Q: The target is a DUF6894 domain-containing protein from Hyphomicrobiales.

Target sequence: MPRFYFNLVTGSGVVVDPEGTELATLDEARSEAIFDARTLMSEAVLRGRDISDQQIHICDDAGTLLAIVGFGDAIRRCE

Starting antibody Fv, numbered sequentially along each chain: VH: QITLKESGPTLVKPTQTLTLTCTFSGFLEFPKLPKVSWIRQPPGKALEWLALIYYSDNKKNNPSLKSRLTVTKDTSKNQVVLTMTNMDPVDTATYYCAREIIGSKLAYWGQGTLVTVSS VL: DIQMTQSPSSLSTSVGDRVTITCRASQGINSNLAWYQQKPGKAPKLLIYEASILESGVASRFSGSGSGTDFTFTISSLQPEDVATYFCQQYKSRPWTFGQGTKLEIK

Modelled complex:
């Protein structure tokens, strides 16, 4: 089962995913990233902050970039 | 917002099997449950990570507890279930479920449930 | 397993004082370290991750520093609501492990 790494890209830098997650497909990885982005944006909105410019970079175990999930794009349906 | 709540027995006899349930609310929009860890805290002692279930249903257990632990999901009930076999008084602790979010953060914790193991 | 050694085990100080708590890992963990606050009867609350990044909504008087094996948590000016137990956690490798905690009290 493939392993996907979810790196959080912010204006101040990148928070690297040290462990990764085993998922069957890239589409499942996108769905997980969207769920986490929505969660983080929900908390930010309650604090009056807009973090829709942040991104999740989905990488493989070699560090190859497979997909980018922009927080601003997480509101739309991905399936 | 996302909330987690642990439920299960508060008293278990030695050798019995403990089953704890973590119930999620606030995310019925997605068909799958998030990445979840179980963590326990014996009274007055450090927290101990027990097990993880991924979004994919893959699992990791703390090696010190090996085959005693089973973690499963029941997506239809928005639940993650921990089963721990052969309970002993040293397993007396408050048990928490916590959602792991991107950046390896344990940001969302349940209230915890105290499980006492005694005769 | 990576052991986390935290000191002091308890600390009593005055409102407005600077508080410093240290955490040492038995092997290198880069910056994969978090700090938590736990009040009696409550679940832990995440304050700091990646050794120095403040969690959203956490007061700016809290800070963290360090990398490798030696880490420091600081409260710049202690407030009454900061009475709690504080502990570190490494997330470099499984099993994730936690420090024993520092019980912080006000004189």
């Amino acid at each position: 089962m493939p392993r996907f790494y979810f790196n959080l890209v912010t204006g101040s830098g990148v928070v690297v995913d040290p462990e990764g997650t085993e998922l069957a497909t890239l589409d499942e990885a996108r769905s997980e990233a969207i769920f986490d982005a929505r969660t983080l944006m929900s908390e930010a909105v309650l604090r009056g902050r807009d973090i829709s410019d942040q991104q999740i970079h989905i990488c493989d175990d070699a560090g190859t970039l497979l997909a980018i999930v922009g927080f601003g794009d997480a509101i739309r349906r991905c399936e | 917002q996302i909330t987690l709540k642990e439920s299960g027995p508060t008293l278990v006899k030695p050798t019995q099997t403990l089953t704890l349930t973590c119930t999620f609310s606030g995310f019925l929009e997605f068909p799958k449950l998030p990445k979840v860890s179980w963590i326990r805290q014996p009274p007055g002692k450090a927290l101990e990570w027990l097990a993880l279930i991924y979004y994919s249903d893959n699992k990791k257990n703390n090696p010190s507890l090996k085959s005693r632990l089973t973690v499963t999901k029941d997506t239809s009930k928005n639940q993650v279930v921990l089963t721990m076999t052969n309970m002993d008084p040293v397993d007396t602790a408050t048990y928490y479920c916590a959602r792991e979010i991107i950046g390896s953060k344990l940001a969302y914790w349940g209230q915890g449930t105290l499980v006492t193991v005694s005769s | 397993d990576i052991q986390m050694t935290q000191s002091p085990s308890s600390l009593s100080t005055s409102v407005g004082d600077r508080v410093t708590i240290t955490c040492r890992a038995s092997q290198g963990i880069n910056s994969n370290l978090a700090w938590y606050q736990q009040k009696p009867g409550k679940a832990p609350k995440l304050l700091i991750y990646e050794a120095s990044i403040l969690e959203s909504g956490v007061a700016s008087r809290f800070s963290g520093s360090g990398s490798g094996t030696d880490f420091t948590f600081t409260i710049s000016s202690l407030q009454p609501e900061d009475v709690a137990t504080y502990f570190c956690q490494q997330y470099k490798s499984r099993p994730w492990t936690f420090g024993q905690g520092t019980k912080l009290e006000i004189k």

A: The structures and binding changes that follow are computed from modelled interfaces, not measured.

Q: Does the heavy F30R/S56F variant bind the target more tightly than the starting template?

A: No, predicted binding is essentially unchanged. In CDR-H1, heavy Phe30 rests against target Phe35, whereas arginine finds no lasting partner. In CDR-H2, heavy Phe56 gives up serine's hydrogen bond to the target Glu22 backbone, keeps the contact with Leu23 and reaches Glu28. The gains and losses may cancel.

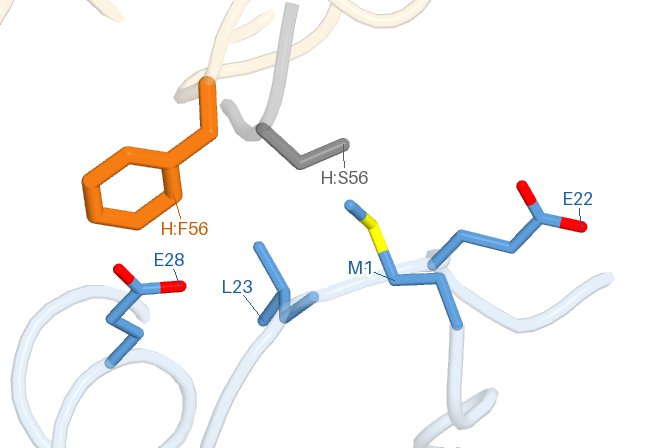
Heavy S56F near target Glu22, Leu23 and Glu28, with the old side chain gray, the new one orange and target residues blue. Each close-up shows one of several predicted models, with close polar atoms joined by dashes; the text goes by what most predictions agree on, which may be fewer bonds.

Q: Does heavy K32L/K60Y show enhanced affinity over the template?

A: No, predicted affinity is greatly diminished, and the variant cannot be placed reliably on the target. Heavy Lys32 forms a salt bridge with target Glu28, which leucine cannot do. Heavy Lys60 lies near target Arg3, so removing its charge should ease repulsion. That makes the lost bridge the likelier cause, though neither mutation is tested alone.

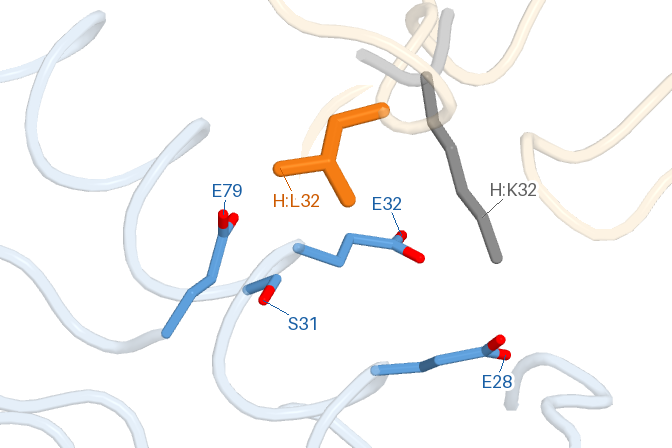
Heavy K32L laid onto the template's pose, with target Glu28, Ser31 and Glu32.

Q: Is heavy Y55E harmful or helpful?

A: Neither, the prediction suggests. Heavy Tyr55 in CDR-H2 lies against target Leu23 and Glu32. Glutamate still touches Glu32 and adds a hydrogen bond to target Thr21, perhaps making up for the lost Leu23 contact and for bringing two negative charges together.

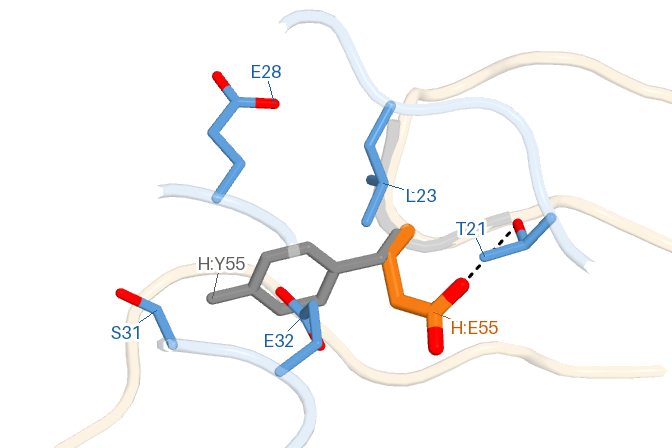
Heavy Y55E with target Thr21, Leu23 and Glu32.

Q: Is the variant with heavy R99F and light E50F a weaker or stronger partner?

A: Apparently neither, as modelled. Heavy Arg99 in CDR-H3 touches target Phe35, forms a salt bridge with Asp36 and hydrogen-bonds to Thr39. Phenylalanine retains only Phe35, and the backbone of heavy Ile102 also loses its hydrogen bond to Asp36. In CDR-L2, light Phe50 extends the contact with target Val15 to Val16, which may compensate.

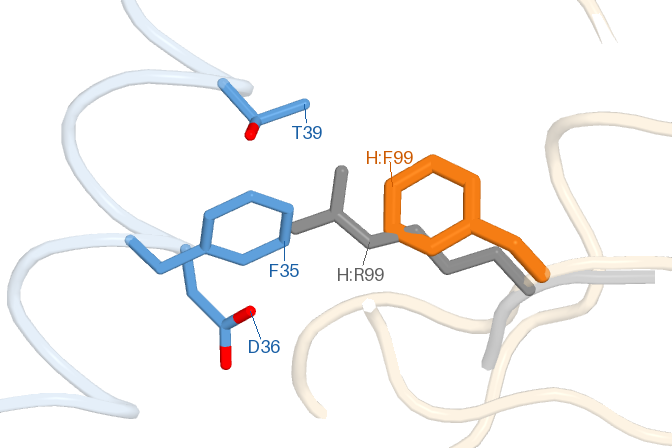
Heavy R99F with target Phe35, Asp36 and Thr39.

Q: Does heavy Y54I represent an improvement in binding?

A: No, computed binding is neither better nor worse. This CDR-H2 position moves from target Thr21 to Glu32 as the antibody resettles. Among other exchanges, heavy Lys35 takes over the salt bridge to target Asp36 from heavy Arg99, and heavy Lys32 replaces heavy Phe30 against target Phe35.

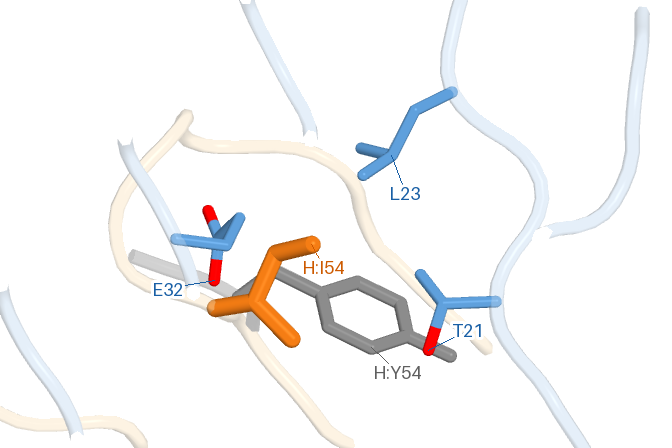
Heavy Y54I with target Thr21, Leu23 and Glu32, the template laid onto the new pose.

Q: How is binding affected by heavy N58V/K105F?

A: Negatively, in the prediction. Heavy Asn58 in CDR-H2 and Lys105 in CDR-H3 only graze the target, as do their replacements. However, the antibody shifts: heavy Arg99 loses its bonds to target Asp36 and Thr39, and heavy Ile101 leaves Thr39. New contacts, including a bridge from heavy Lys35 to Asp36, seem not to cover the cost.

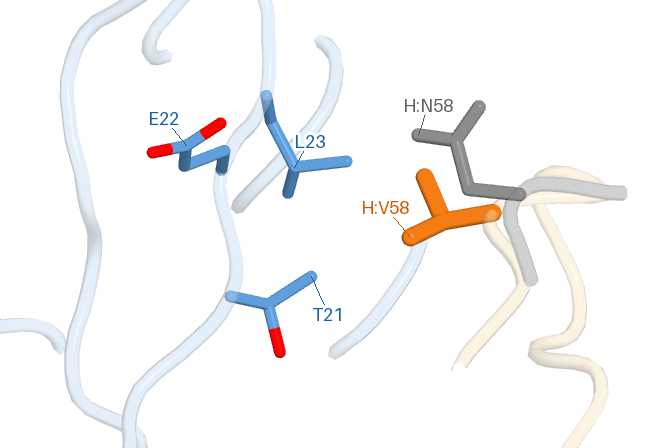
Heavy N58V with target Thr21, Glu22 and Leu23, the template laid onto the new pose.

Q: Does heavy I102L/S104A bind more tightly than the template?

A: No, modelled binding stays about level. Heavy Ile102 in CDR-H3 nestles against target Phe6, Asp36 and Ile56. Leucine meets Leu8, Leu40 and Ile56 and keeps the backbone hydrogen bond to Asp36, so this largely nonpolar patch seems to accept either shape. Heavy Ala104 settles against target Pro18, which serine only brushes, with no net benefit.

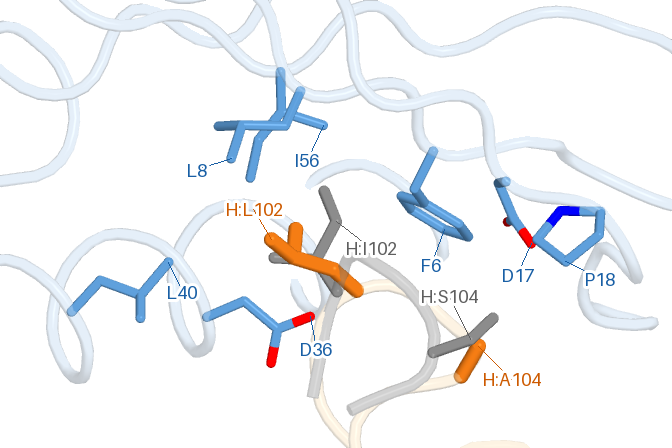
Heavy I102L/S104A with target Phe6, Leu8, Pro18, Asp36, Leu40 and Ile56.

Q: Does heavy K105V enhance affinity?

A: No, expected affinity falls sharply, and no dependable binding arrangement emerges. Heavy Lys105 only skims target Leu40 in the template, so its contacts do not explain the drop.

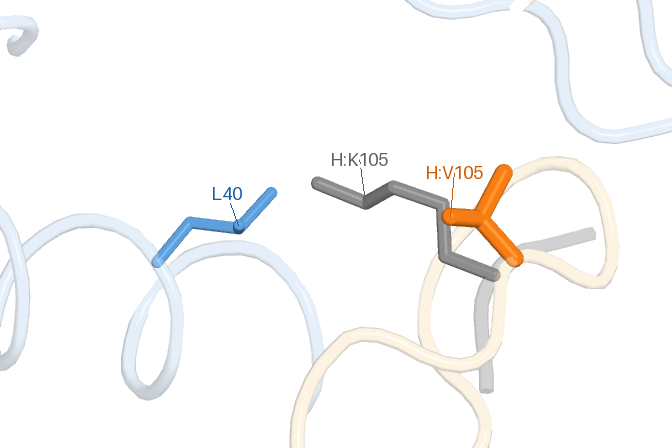
Heavy K105V with target Leu40.

Q: Is heavy F30L/S104G harmful or helpful?

A: Harmful, by the prediction. Heavy Leu30 preserves the contact with target Phe35, while heavy Gly104 loses serine's faint touch on target Asp17 and Pro18. Although light Trp96 gains target Glu19, heavy Arg99 and Ile102 lose their bonds to target Asp36, and Ile102 leaves target Phe6. Glycine may loosen CDR-H3, but its effect is not isolated.

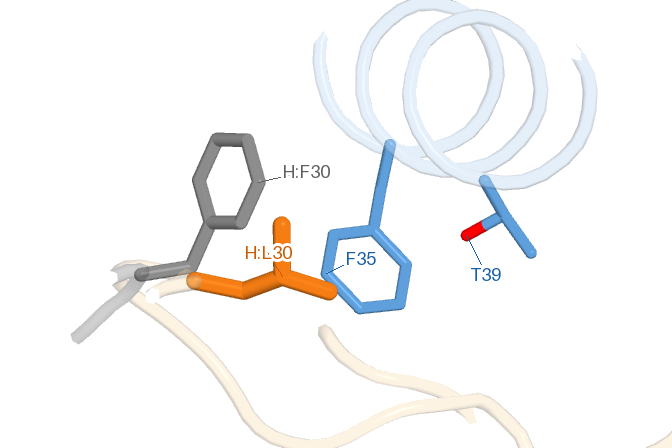
Heavy F30L with target Phe35 and Thr39, the template laid onto the new pose.

Q: Is heavy I102E a weaker or stronger partner for the target?

A: Much weaker, as computed, with no trustworthy placement on the target. Isoleucine sits against the hydrophobic target residues Phe6 and Ile56. Glutamate would probably have to bury a charge there, right beside the negative target Asp36.

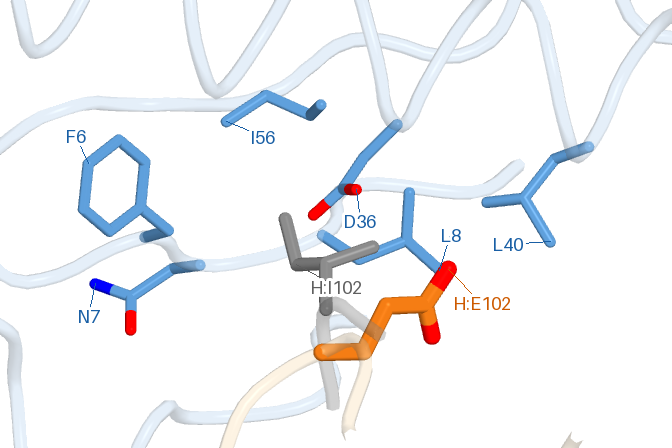
Heavy I102E laid onto the template's pose, with target Phe6, Asp36 and Ile56.

Q: Does heavy R99Y/S104R improve binding?

A: Yes, it is a predicted improvement, and it replaces the starting design as the template. Heavy Tyr99 stays against target Phe35 and exchanges arginine's salt bridge to Asp36 for a hydrogen bond, though the Thr39 contacts go. A ring with a hydroxyl plausibly suits these aromatic and acidic neighbours. Heavy Arg104 just grazes target Leu40, while heavy Phe30 gains target Ile34 and heavy Tyr55 loses target Glu32. Neither mutation can be credited alone.

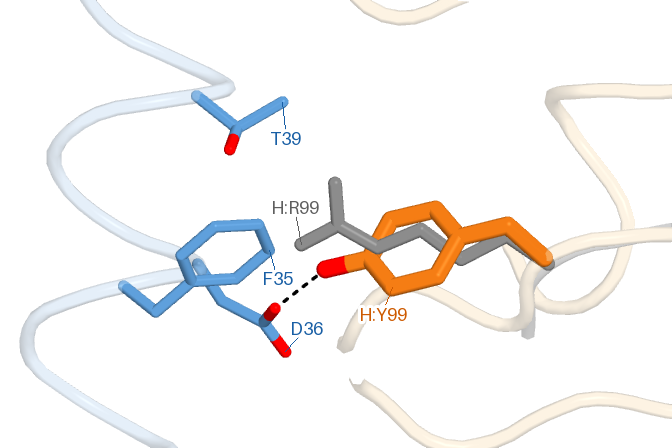
Heavy R99Y with target Phe35, Asp36 and Thr39.

Q: How is binding affected by adding heavy I102V?

A: Positively, in the model, so this variant becomes the template. Valine is one carbon smaller, yet keeps isoleucine's contacts with target Phe6, Asp36 and Ile56, including the backbone hydrogen bond. Elsewhere, heavy Gln1 reaches target Leu46 and heavy Tyr55 regains target Glu32. The local contacts do not explain the gain, but a smaller side chain may let the antibody seat better.

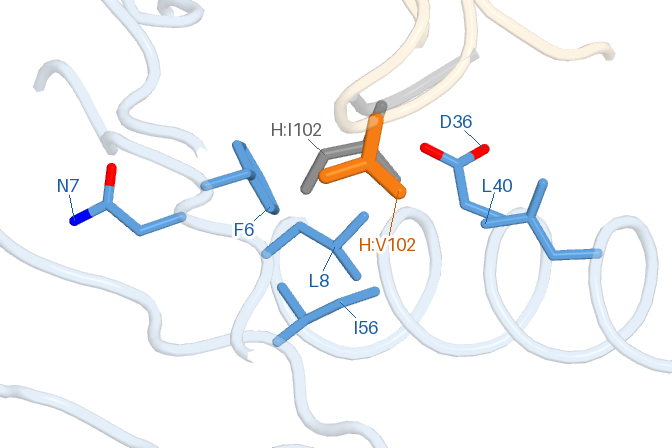
Heavy I102V with target Phe6, Asp36 and Ile56.

Q: Does the variant with heavy L28Y and light R94H bind more tightly than this template?

A: No, predicted binding is weaker. Heavy Leu28 in CDR-H1 leans on target Arg38, while tyrosine holds no stable contact. In CDR-L3, light His94 hydrogen-bonds to target Glu19 but lacks arginine's salt bridge to it. Heavy Tyr99 also loses a contact it has with target Thr39 in this template. Any of these losses could contribute.

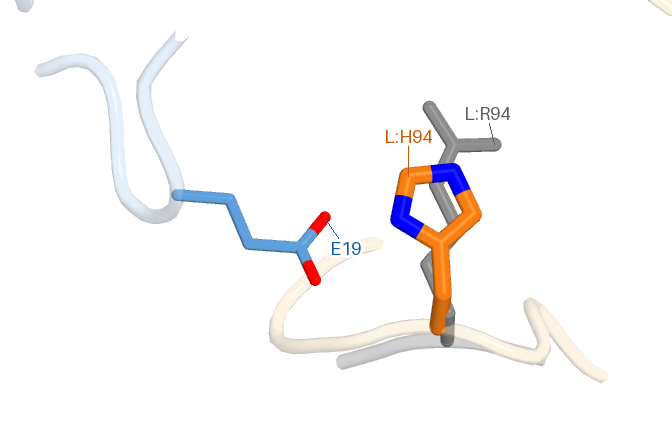
Light R94H with target Glu19.

Q: Does heavy G103V/K105R show enhanced affinity?

A: No, computed affinity is diminished. Heavy Val103 presses on target Val15, which glycine hardly reaches. But heavy Lys105 forms a salt bridge with target Asp17 in this template, and Arg105 merely brushes Leu40. Heavy Arg104 leaves Leu40 to take over the bridge, and heavy Lys35 switches from target Thr21 to Glu32. The loop may accommodate the extra bulk poorly.

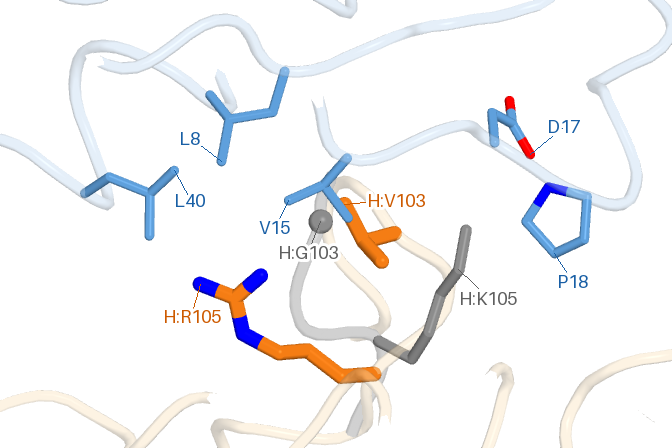
Heavy G103V/K105R with target Leu8, Val15, Asp17 and Leu40.

Q: Is heavy Y108F harmful or helpful?

A: Neither, going by the prediction, so the template keeps tyrosine. At this CDR-H3 position both rings touch target Thr39, and phenylalanine adds Glu43, while light Ser56 loses a hydrogen bond to target Arg47. The hydroxyl appears dispensable.

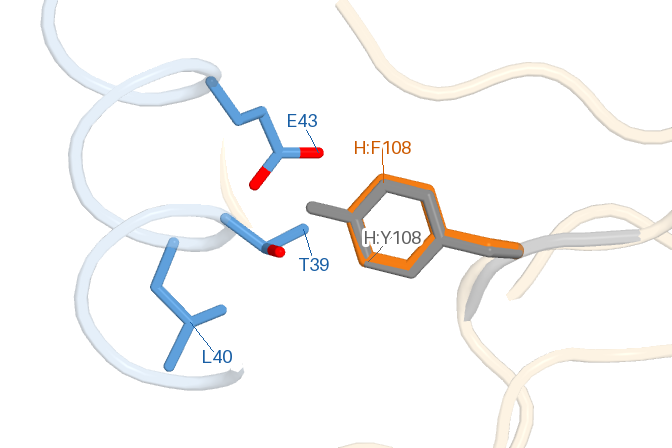
Heavy Y108F with target Thr39, Leu40 and Glu43.

Q: Is heavy K35H a weaker or stronger partner?

A: Far weaker, the model suggests. Heavy Lys35 in CDR-H1 hydrogen-bonds to target Thr21, whereas histidine touches and bonds to Glu32. Heavy Ser56 and Asn58 lose their packing against target Leu23 and Met1 respectively, although contacts appear at target Glu19 and Val15. Lysine's reach and charge may matter on this acidic surface, but the contacts only partly explain so large a drop.

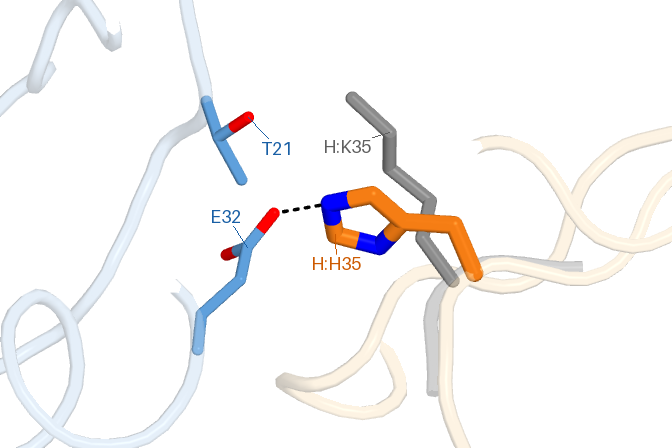
Heavy K35H with target Thr21 and Glu32.

Q: Which design comes out best overall?

A: The one carrying heavy R99Y/I102V/S104R, all in CDR-H3. It is predicted to bind far better than the starting design, with moderate confidence in the modelled interface.

Its sequence: VH: QITLKESGPTLVKPTQTLTLTCTFSGFLEFPKLPKVSWIRQPPGKALEWLALIYYSDNKKNNPSLKSRLTVTKDTSKNQVVLTMTNMDPVDTATYYCAYEIVGRKLAYWGQGTLVTVSS VL: DIQMTQSPSSLSTSVGDRVTITCRASQGINSNLAWYQQKPGKAPKLLIYEASILESGVASRFSGSGSGTDFTFTISSLQPEDVATYFCQQYKSRPWTFGQGTKLEIK

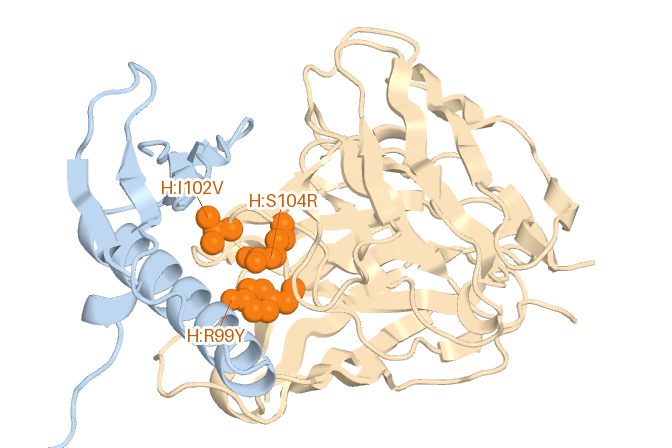
The final complex, with the target pale blue, the antibody pale orange and the heavy R99Y/I102V/S104R side chains as orange spheres.

Q: What does this target want from a binder?

A: The predictions favor a CDR-H3 fitted against the target helix bearing Phe35, Asp36, Thr39 and Leu40. Heavy position 102 needs a hydrophobic side chain against target Phe6 and Ile56, with its backbone bonded to Asp36, and compact valine fares best of those tried. At heavy 99 they favor tyrosine, which in the final model touches Phe35 and hydrogen-bonds to Asp36 and Thr39, though its benefit is seen only together with heavy Arg104.

Around that core, they favor keeping positive residues opposite the target's acids: heavy Lys32 at Glu28, heavy Lys105 at Asp17 and light Arg94 at Glu19. The evidence for Lys32 and Arg94 comes only from paired mutations. Heavy positions 54, 55 and 108 look more forgiving.

The clearest things to avoid, by these predictions, are a negative charge at heavy 102, histidine in place of heavy Lys35, and replacing heavy Lys105, since every variant that changes it fares worse.